A tyrosine on one of the target's helices marked the binding site, alongside a patch of hydrophobic residues bordered by charged ones. The target was an HPt domain-containing protein from Leeuwenhoekiella, possibly a single domain of it, and the binder was a 118-residue nanobody (VHH). All structures and binding effects were computed rather than measured, and could be wrong.

Target sequence: MNSPNLNYVDDLAGDDEKFRSQFIAILKKELPLEIELYRRYMEQEHWKSAAESVHKMKHKLGIAGMDEAYEIAILYEEELKTGAKTSQIAFERELNRLSDFVNDL

Starting nanobody: QVQLVESGGGLVQPGGSLRLSCVASGFISKDDFMNWFRQAPGKEREFVAGVAGKFGFMYYADSVKGRFTVSRDDAKNTVYLQMNSLKPEDTGVYYCKRSKRGGRSSLWGQGTQVTVSS

Co-folded model of the target and the binder:
């Protein structure tokens, strides 16, 4: 599994340090809210809404260079649309890795 | 040589809507980053909204989130900015910017004026 990193963010922002900082702030603000909503929807068994949360978090896995975790999230999002959750443990493990990385930015 | 041309700006009342287009005159990779910036007179240019190419991740400045939607049509080499619930503070020149993977250079359009006033 690739370690989380900001290589993609550096390409996106180039030399624009103000924009880079703003983009990182967006990640730091959005991810905790998405995790909270995901856990609530899973507790409520609202599978479609949980899948929407996974969809958003999937993009952040990709932005952080976690390519294998991104592929896990693709599968998990589709599982949830039918109420399946075979990939739940694997996804949540990777989500914890992303959360720790983003919190330390 | 690729150029970006913005259009769709104009004068609109508060609460109104506008749709901006950014058309590229040449090849733009779908992996490129496409961003909208704006600049009001006497102020620094500021980020508005963008889409990251590879993942299609859309991101917004706090001031426009929920009101603006960015999208792209790679077949038409076009990026859109749908602006709803416009406010006077949204007034400015809106620029489209392309950045490539690798971060070596960026390309700017010449801008389109958006004016939100009574």
């Amino acid at each position: 599994m690739n370690s989380p990193n900001l290589n993609y963010v550096d390409d996106l922002a180039g030399d624009d340090e103000k924009f880079r900082s703003q983009f990182i702030a967006i990640l730091k603000k959005e991810l905790p809210l998405e995790i909270e909503l995901y856990r609530r929807y899973m507790e409520q068994e609202h599978w479609k809404s949980a899948a929407e949360s996974v969809h958003k978090m999937k993009h952040k896995l990709g932005i952080a260079g976690m390519d294998e975790a991104y592929e896990i999230a693709i599968l998990y999002e589709e599982e949830l649309k039918t109420g399946a959750k075979t990939s739940q443990i694997a996804f949540e493990r990777e989500l914890n890795r992303l959360s720790d990385f983003v919190n330390d930015l | 040589q690729v150029q970006l041309v913005e259009s769709g700006g104009g004068l609109v009342q508060p609460g109104g809507s506008l749709r901006l287009s950014c058309v590229a005159s040449g090849f733009i990779s779908k992996d490129d980053f496409m961003n909208w910036f704006r600049q009001a007179p006497g102020k620094e240019r500021e980020f508005v909204a963008g889409v990251a190419g590879k993942f299609g991740f859309m991101y917004y400045a706090d001031s426009v989130k929920g009101r603006f939607t960015v999208s792209r049509d790679d077949a038409k080499n076009t990026v859109y900015l749908q602006m709803n619930s416009l406010k006077p503070e949204d007034t400015g020149v809106y620029y489209c910017k392309r950045s490539k993977r690798g971060g070596r250079s960026s390309l700017w359009g010449q801008g389109t004026q958006v004016t939100v006033s009574s």

Numbering ran sequentially along each chain, without an antibody scheme. In the starting model, the nanobody's CDR1, CDR2 and framework aromatics covered target Tyr8, Leu12, Phe19, Phe23 and Ile63. Nanobody Glu44, Asp62, Lys65 and Arg101 formed salt bridges with target Lys18, Lys29, Glu30 and Asp11, respectively. Each variant was made from the best design so far, the current lead, and compared with it.

## Variant 1: position 59

The prediction for Tyr59 to Val, in CDR2, was strongly affinity-reducing. The tyrosine had rested against target Leu12, Phe19 and Phe23, whereas the variant could not be placed reliably on the target. Valine was probably too short to span this hydrophobic patch. The starting design remained the lead.

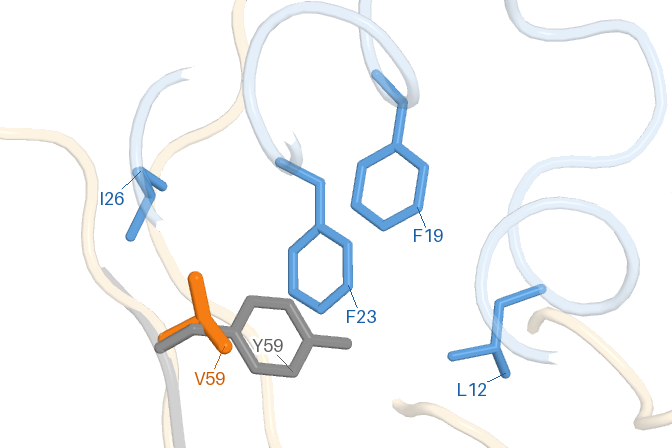
Tyr59 to Val near target Leu12, Phe19 and Phe23, with the old side chain gray, the new one orange and target residues blue. In every panel, a dashed line is a polar contact in that particular model; only those that persist from model to model count as bonds in the text.

## Variant 2: position 99

Here Ser99 to Arg, in CDR3, raised predicted binding. Serine had only grazed target Leu12, while arginine hydrogen-bonded to the backbone of target Asp11. Its long side chain, tipped with hydrogen-bond donors, may have suited that reach. This variant became the current lead.

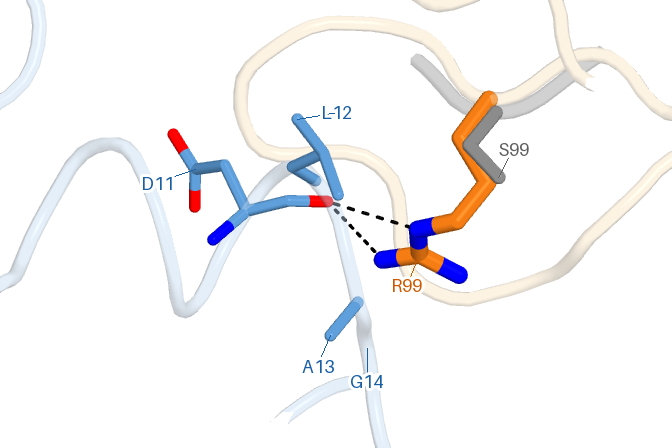
Ser99 to Arg near target Asp11 and Leu12.

## Variant 3: positions 53, 99 and 103

For Gly53 to Leu in CDR2, with Arg99 to Gly and Gly103 to Ser in CDR3, the model indicated essentially unaltered binding. Position 53 lost a backbone hydrogen bond to target Tyr8, and position 99 lost its bond to target Asp11. Ser103 newly brushed Asp11, and nanobody Lys54 gained a hydrogen bond to Tyr8. These gains may have offset the losses, so the Arg99 bond did not appear indispensable. None of the mutations was kept.

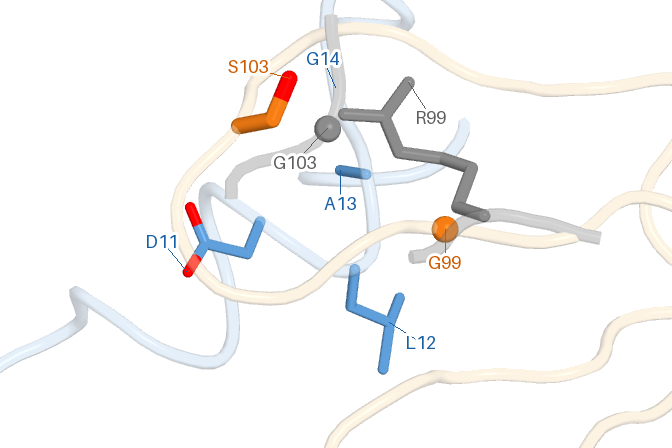
Arg99 to Gly and Gly103 to Ser near target Asp11 and Leu12.

## Variant 4: position 101

With Arg101 to His, in CDR3, the modelled complex seemed more loosely bound. Histidine still lay against target Tyr8, but a hydrogen bond replaced the salt bridge to target Asp11. A shorter, mostly uncharged side chain was probably a poorer partner for that carboxylate. Arg101 was retained.

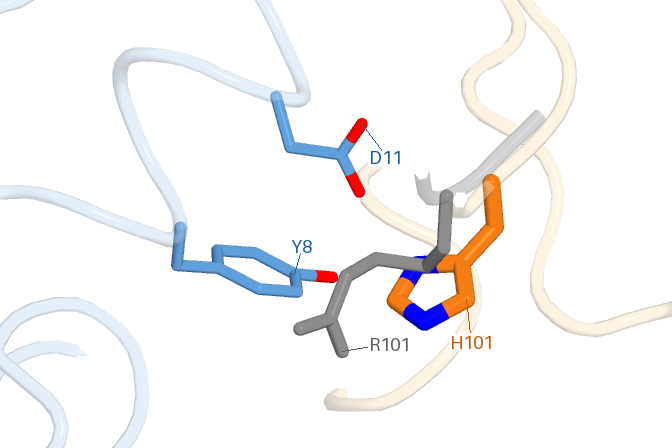
Arg101 to His near target Tyr8 and Asp11.

## Variant 5: position 99

After Arg99 to Asn, the predicted interface was plausibly less stable. Asparagine lost the hydrogen bond to the target's Asp11 backbone and only skimmed Asp11 through Gly14. Unlike in variant 3, no new hydrogen bond appeared elsewhere, which may explain the different outcome. Arg99 stayed.

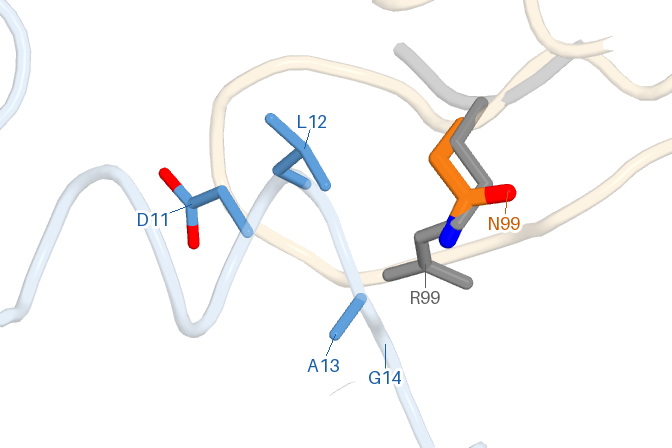
Arg99 to Asn near target Asp11, Leu12, Ala13 and Gly14.

## Variant 6: positions 55, 57 and 97

Phe55 to Tyr and Phe57 to Leu in CDR2, with Lys97 to Tyr in CDR3, were together predicted to be strongly affinity-reducing. Tyr55 kept its predecessor's contacts and added hydrogen bonds to target His59 (a backbone bond) and Asp67. Leu57 lost target Leu27 and Lys60, and Tyr97 lost lysine's faint contacts with target Asp16 and Phe19. Nanobody Gly102 also lost a backbone bond to target Asp11. The new bonds apparently could not compensate, though no single mutation could be blamed. The lead was unchanged.

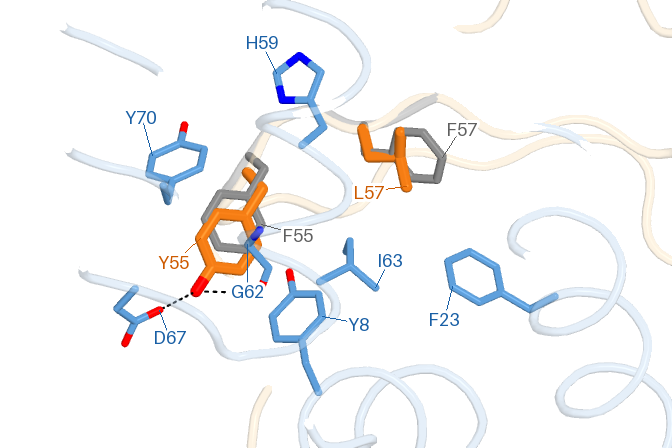
Phe55 to Tyr and Phe57 to Leu near target Tyr8, Phe23, His59, Ile63 and Asp67.

## Variant 7: positions 33, 52 and 99

Here Phe33 to Tyr in CDR1, Ala52 to Leu in CDR2 and Arg99 to Trp in CDR3 sharply lowered predicted binding. The nanobody shifted on the target. Tyr33 and Leu52 left target Tyr8, while Trp99 traded arginine's hydrogen bond for packing against target Tyr8, Asp11, Leu12 and Ile63. Nanobody Lys65 ended up near the like-charged target Lys29. The combined bulk may have forced the shift, and all three mutations were discarded.

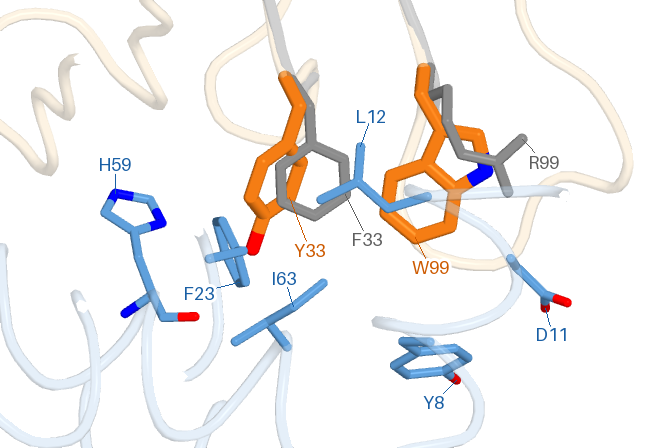
Arg99 to Trp and Phe33 to Tyr near target Tyr8, Leu12 and Ile63, with the old binder laid onto the new pose.

## Variant 8: position 57

For Phe57 to Tyr, the model indicated improved binding. The ring lost contact with target Lys60 but stayed against Phe23, Leu27, His59 and Ile63, and the residue gained a hydrogen bond to target Glu30. Tyrosine seemed to suit a hydrophobic surface with an acidic rim, since it added a hydroxyl while preserving the ring. This variant became the current lead.

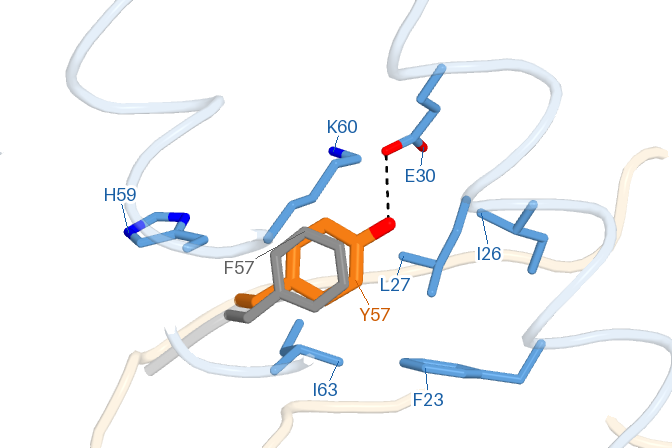
Phe57 to Tyr near target Phe23, Leu27, Glu30, His59 and Ile63.

## Variant 9: position 52

With Ala52 to Ile, the modelled complex seemed about as tightly bound. Alanine had made only glancing contact with target Tyr8 and Leu12, whereas isoleucine nestled against both and against Ile63. However, nanobody Tyr57 lost target Leu27 and nanobody Tyr59 lost Leu12, so packing may have been merely redistributed. The mutation was not kept.

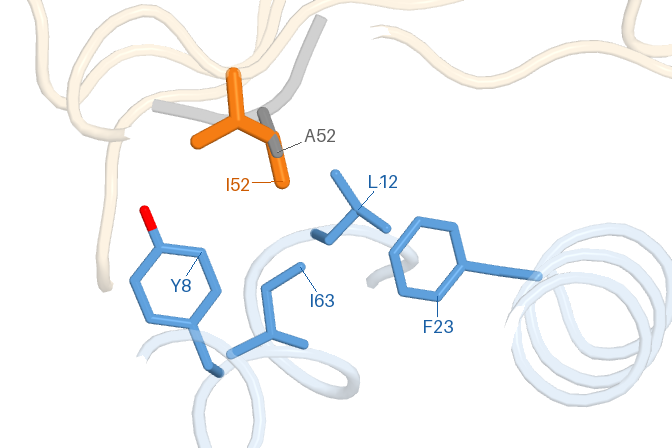
Ala52 to Ile near target Tyr8, Leu12 and Ile63.

## Variant 10: position 34

After Met34 to Ser, in CDR1, the predicted interface was plausibly as stable as before. Neither side chain made lasting contact with the target, consistent with the neutral result. Met34 was retained.

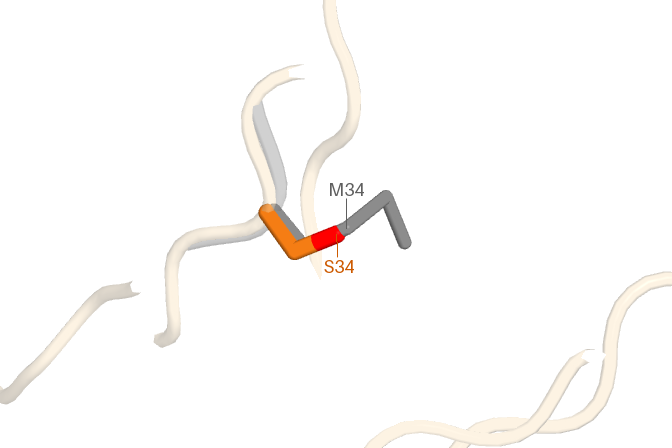
Met34 to Ser, with no target residue close enough to draw.

## Variant 11: position 105

The prediction for Ser105 to Asp, in CDR3, was affinity-neutral. Neither residue engaged the target steadily, so the added charge had no evident partner. The lead was unchanged.

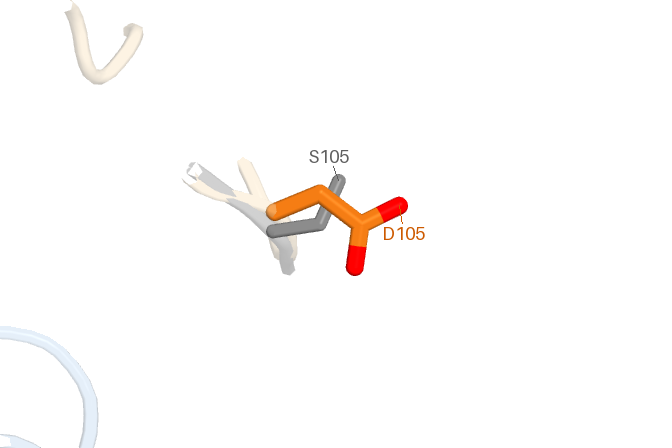
Ser105 to Asp, with no target residue near enough to show.

## Variant 12: position 57

Here Tyr57 to Gln lowered predicted binding. Glutamine kept only target His59, losing Phe23, Leu27, Ile63 and the hydrogen bond to Glu30. Nanobody Tyr59 also lost target Leu12 and Phe19. Despite some new contacts elsewhere, a flexible polar side chain seemed a poor substitute for the ring, and Tyr57 stayed.

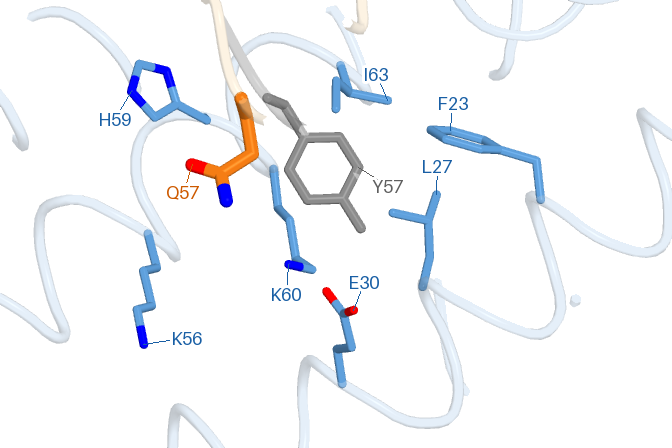
Tyr57 to Gln near target Phe23, Leu27, Glu30, His59 and Ile63.

## Variant 13: positions 35, 53 and 59

For Asn35 to Ser in CDR1, with Gly53 to Glu and Tyr59 to Trp in CDR2, the model indicated severely impaired binding. Ser35 lost target Phe19, and Glu53 lost glycine's slight contact with target Tyr8. Trp59 still covered target Leu12, Phe19 and Phe23, but not Ile26. Nanobody Gly102 lost its bond to target Asp11. These scattered losses did not single out a cause, and the variant was dropped.

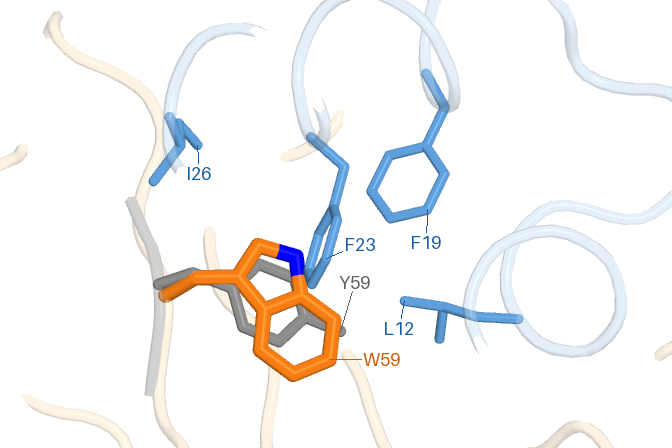
Tyr59 to Trp near target Leu12, Phe19, Phe23 and Ile26.

## Variant 14: position 102

With Gly102 to His, in CDR3, the modelled complex seemed just as tightly bound. Histidine preserved the backbone hydrogen bond to target Asp11 and added another to the same residue. An exposed hydrogen bond competes with water, which may explain the lack of gain. Gly102 was retained.

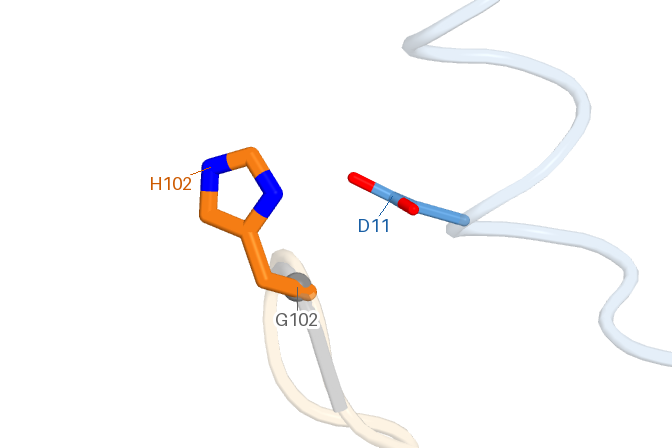
Gly102 to His near target Asp11.

## Variant 15: position 33

After Phe33 to Leu, the predicted interface was plausibly far less stable. Phenylalanine had touched target Tyr8, Asp11 and Leu12, but leucine reached only Leu12. Nanobody Phe37 also lost target Phe19, and Gly102 lost its bond to Asp11. The phenyl ring may therefore have helped seat neighbouring parts of the nanobody. Phe33 stayed.

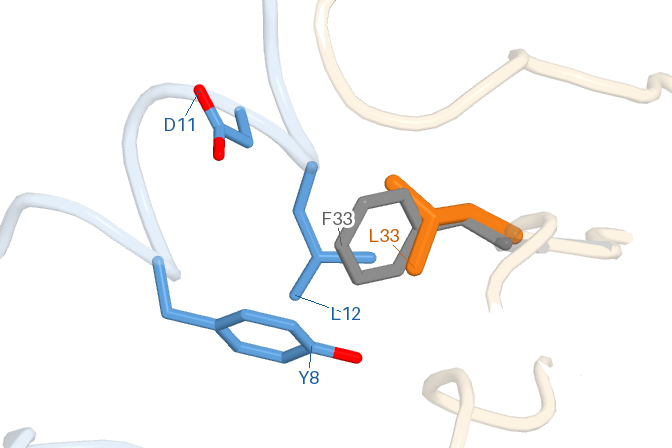
Phe33 to Leu near target Tyr8, Asp11 and Leu12.

## Variant 16: positions 52, 54 and 105

Ala52 to Asp and Lys54 to Glu in CDR2, with Ser105 to Asp in CDR3, were together predicted to be affinity-enhancing. Asp52 lay against target Tyr8 and hydrogen-bonded to it, as a carboxylate can with a tyrosine hydroxyl. Glu54 lost lysine's marginal contact with Tyr8, and Asp105 remained out of steady contact. Because Asp105 alone had been neutral, the gain probably arose in CDR2, although positions 52 and 54 were not separated. This variant became the current lead.

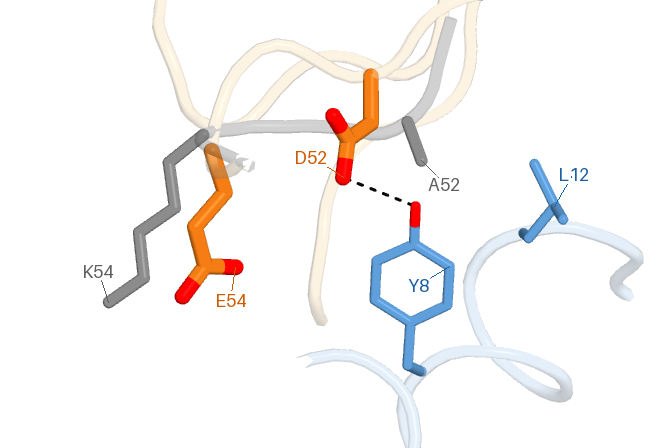
Ala52 to Asp and Lys54 to Glu near target Tyr8 and Leu12.

## Variant 17: position 57

Here Tyr57 to Lys sharply lowered predicted binding. No dependable binding pose emerged to replace tyrosine's contacts with target Phe23, Leu27, Glu30, His59 and Ile63. Lysine might have paired with Glu30, but a charged chain probably could not stand in for a ring on this largely hydrophobic surface. Tyr57 was retained.

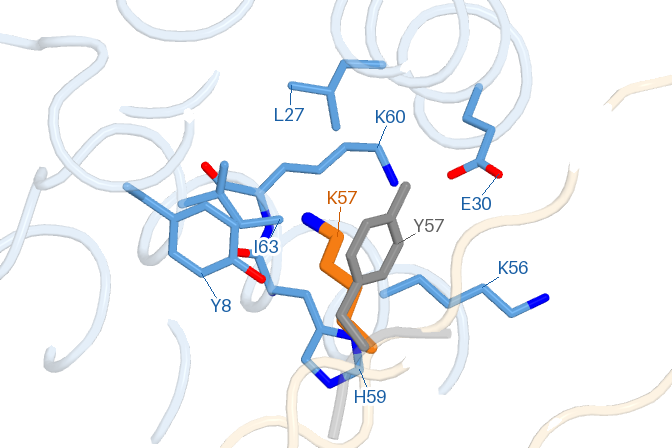
Tyr57 to Lys near target Leu27, Glu30, His59 and Lys60, with the variant laid onto the earlier design's pose.

## Final design and target preferences

Variant 16 was the best overall, carrying Ala52 to Asp, Lys54 to Glu, Phe57 to Tyr, Ser99 to Arg and Ser105 to Asp. It had a confidently modelled interface and was predicted to bind far better than the starting nanobody.

Final sequence: QVQLVESGGGLVQPGGSLRLSCVASGFISKDDFMNWFRQAPGKEREFVAGVDGEFGYMYYADSVKGRFTVSRDDAKNTVYLQMNSLKPEDTGVYYCKRRKRGGRDSLWGQGTQVTVSS

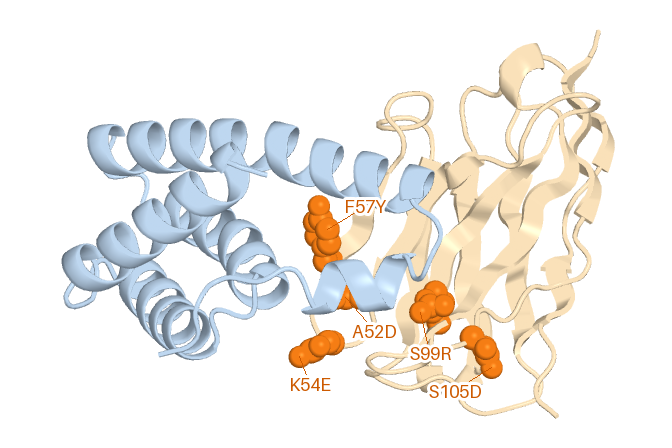
The final complex, with the target pale blue, the nanobody pale orange and side chains differing from the start as orange spheres.

The predictions favored an aromatic core: nanobody Phe33 against target Tyr8 and Leu12, Tyr59 against target Phe23 and Ile26, and Tyr57 against target Phe23, Leu27 and Ile63 while bonding to Glu30. Nanobody Phe55 covered target Gly62, Ile63 and Tyr70, and Asn35, Phe37 and Phe47 met target Phe19, though none of these was varied alone.

Around this core, the predictions favored arginine at nanobody positions 99 and 101, facing the backbone and carboxylate of target Asp11, and, more tentatively, aspartate at 52 beside target Tyr8. Positions 34, 102 and 105 tolerated the mutations tried. The predictions argued against non-aromatic residues at 33, 57 and 59, losing the charge at 101, and adding bulk at 33, 52 and 99 together.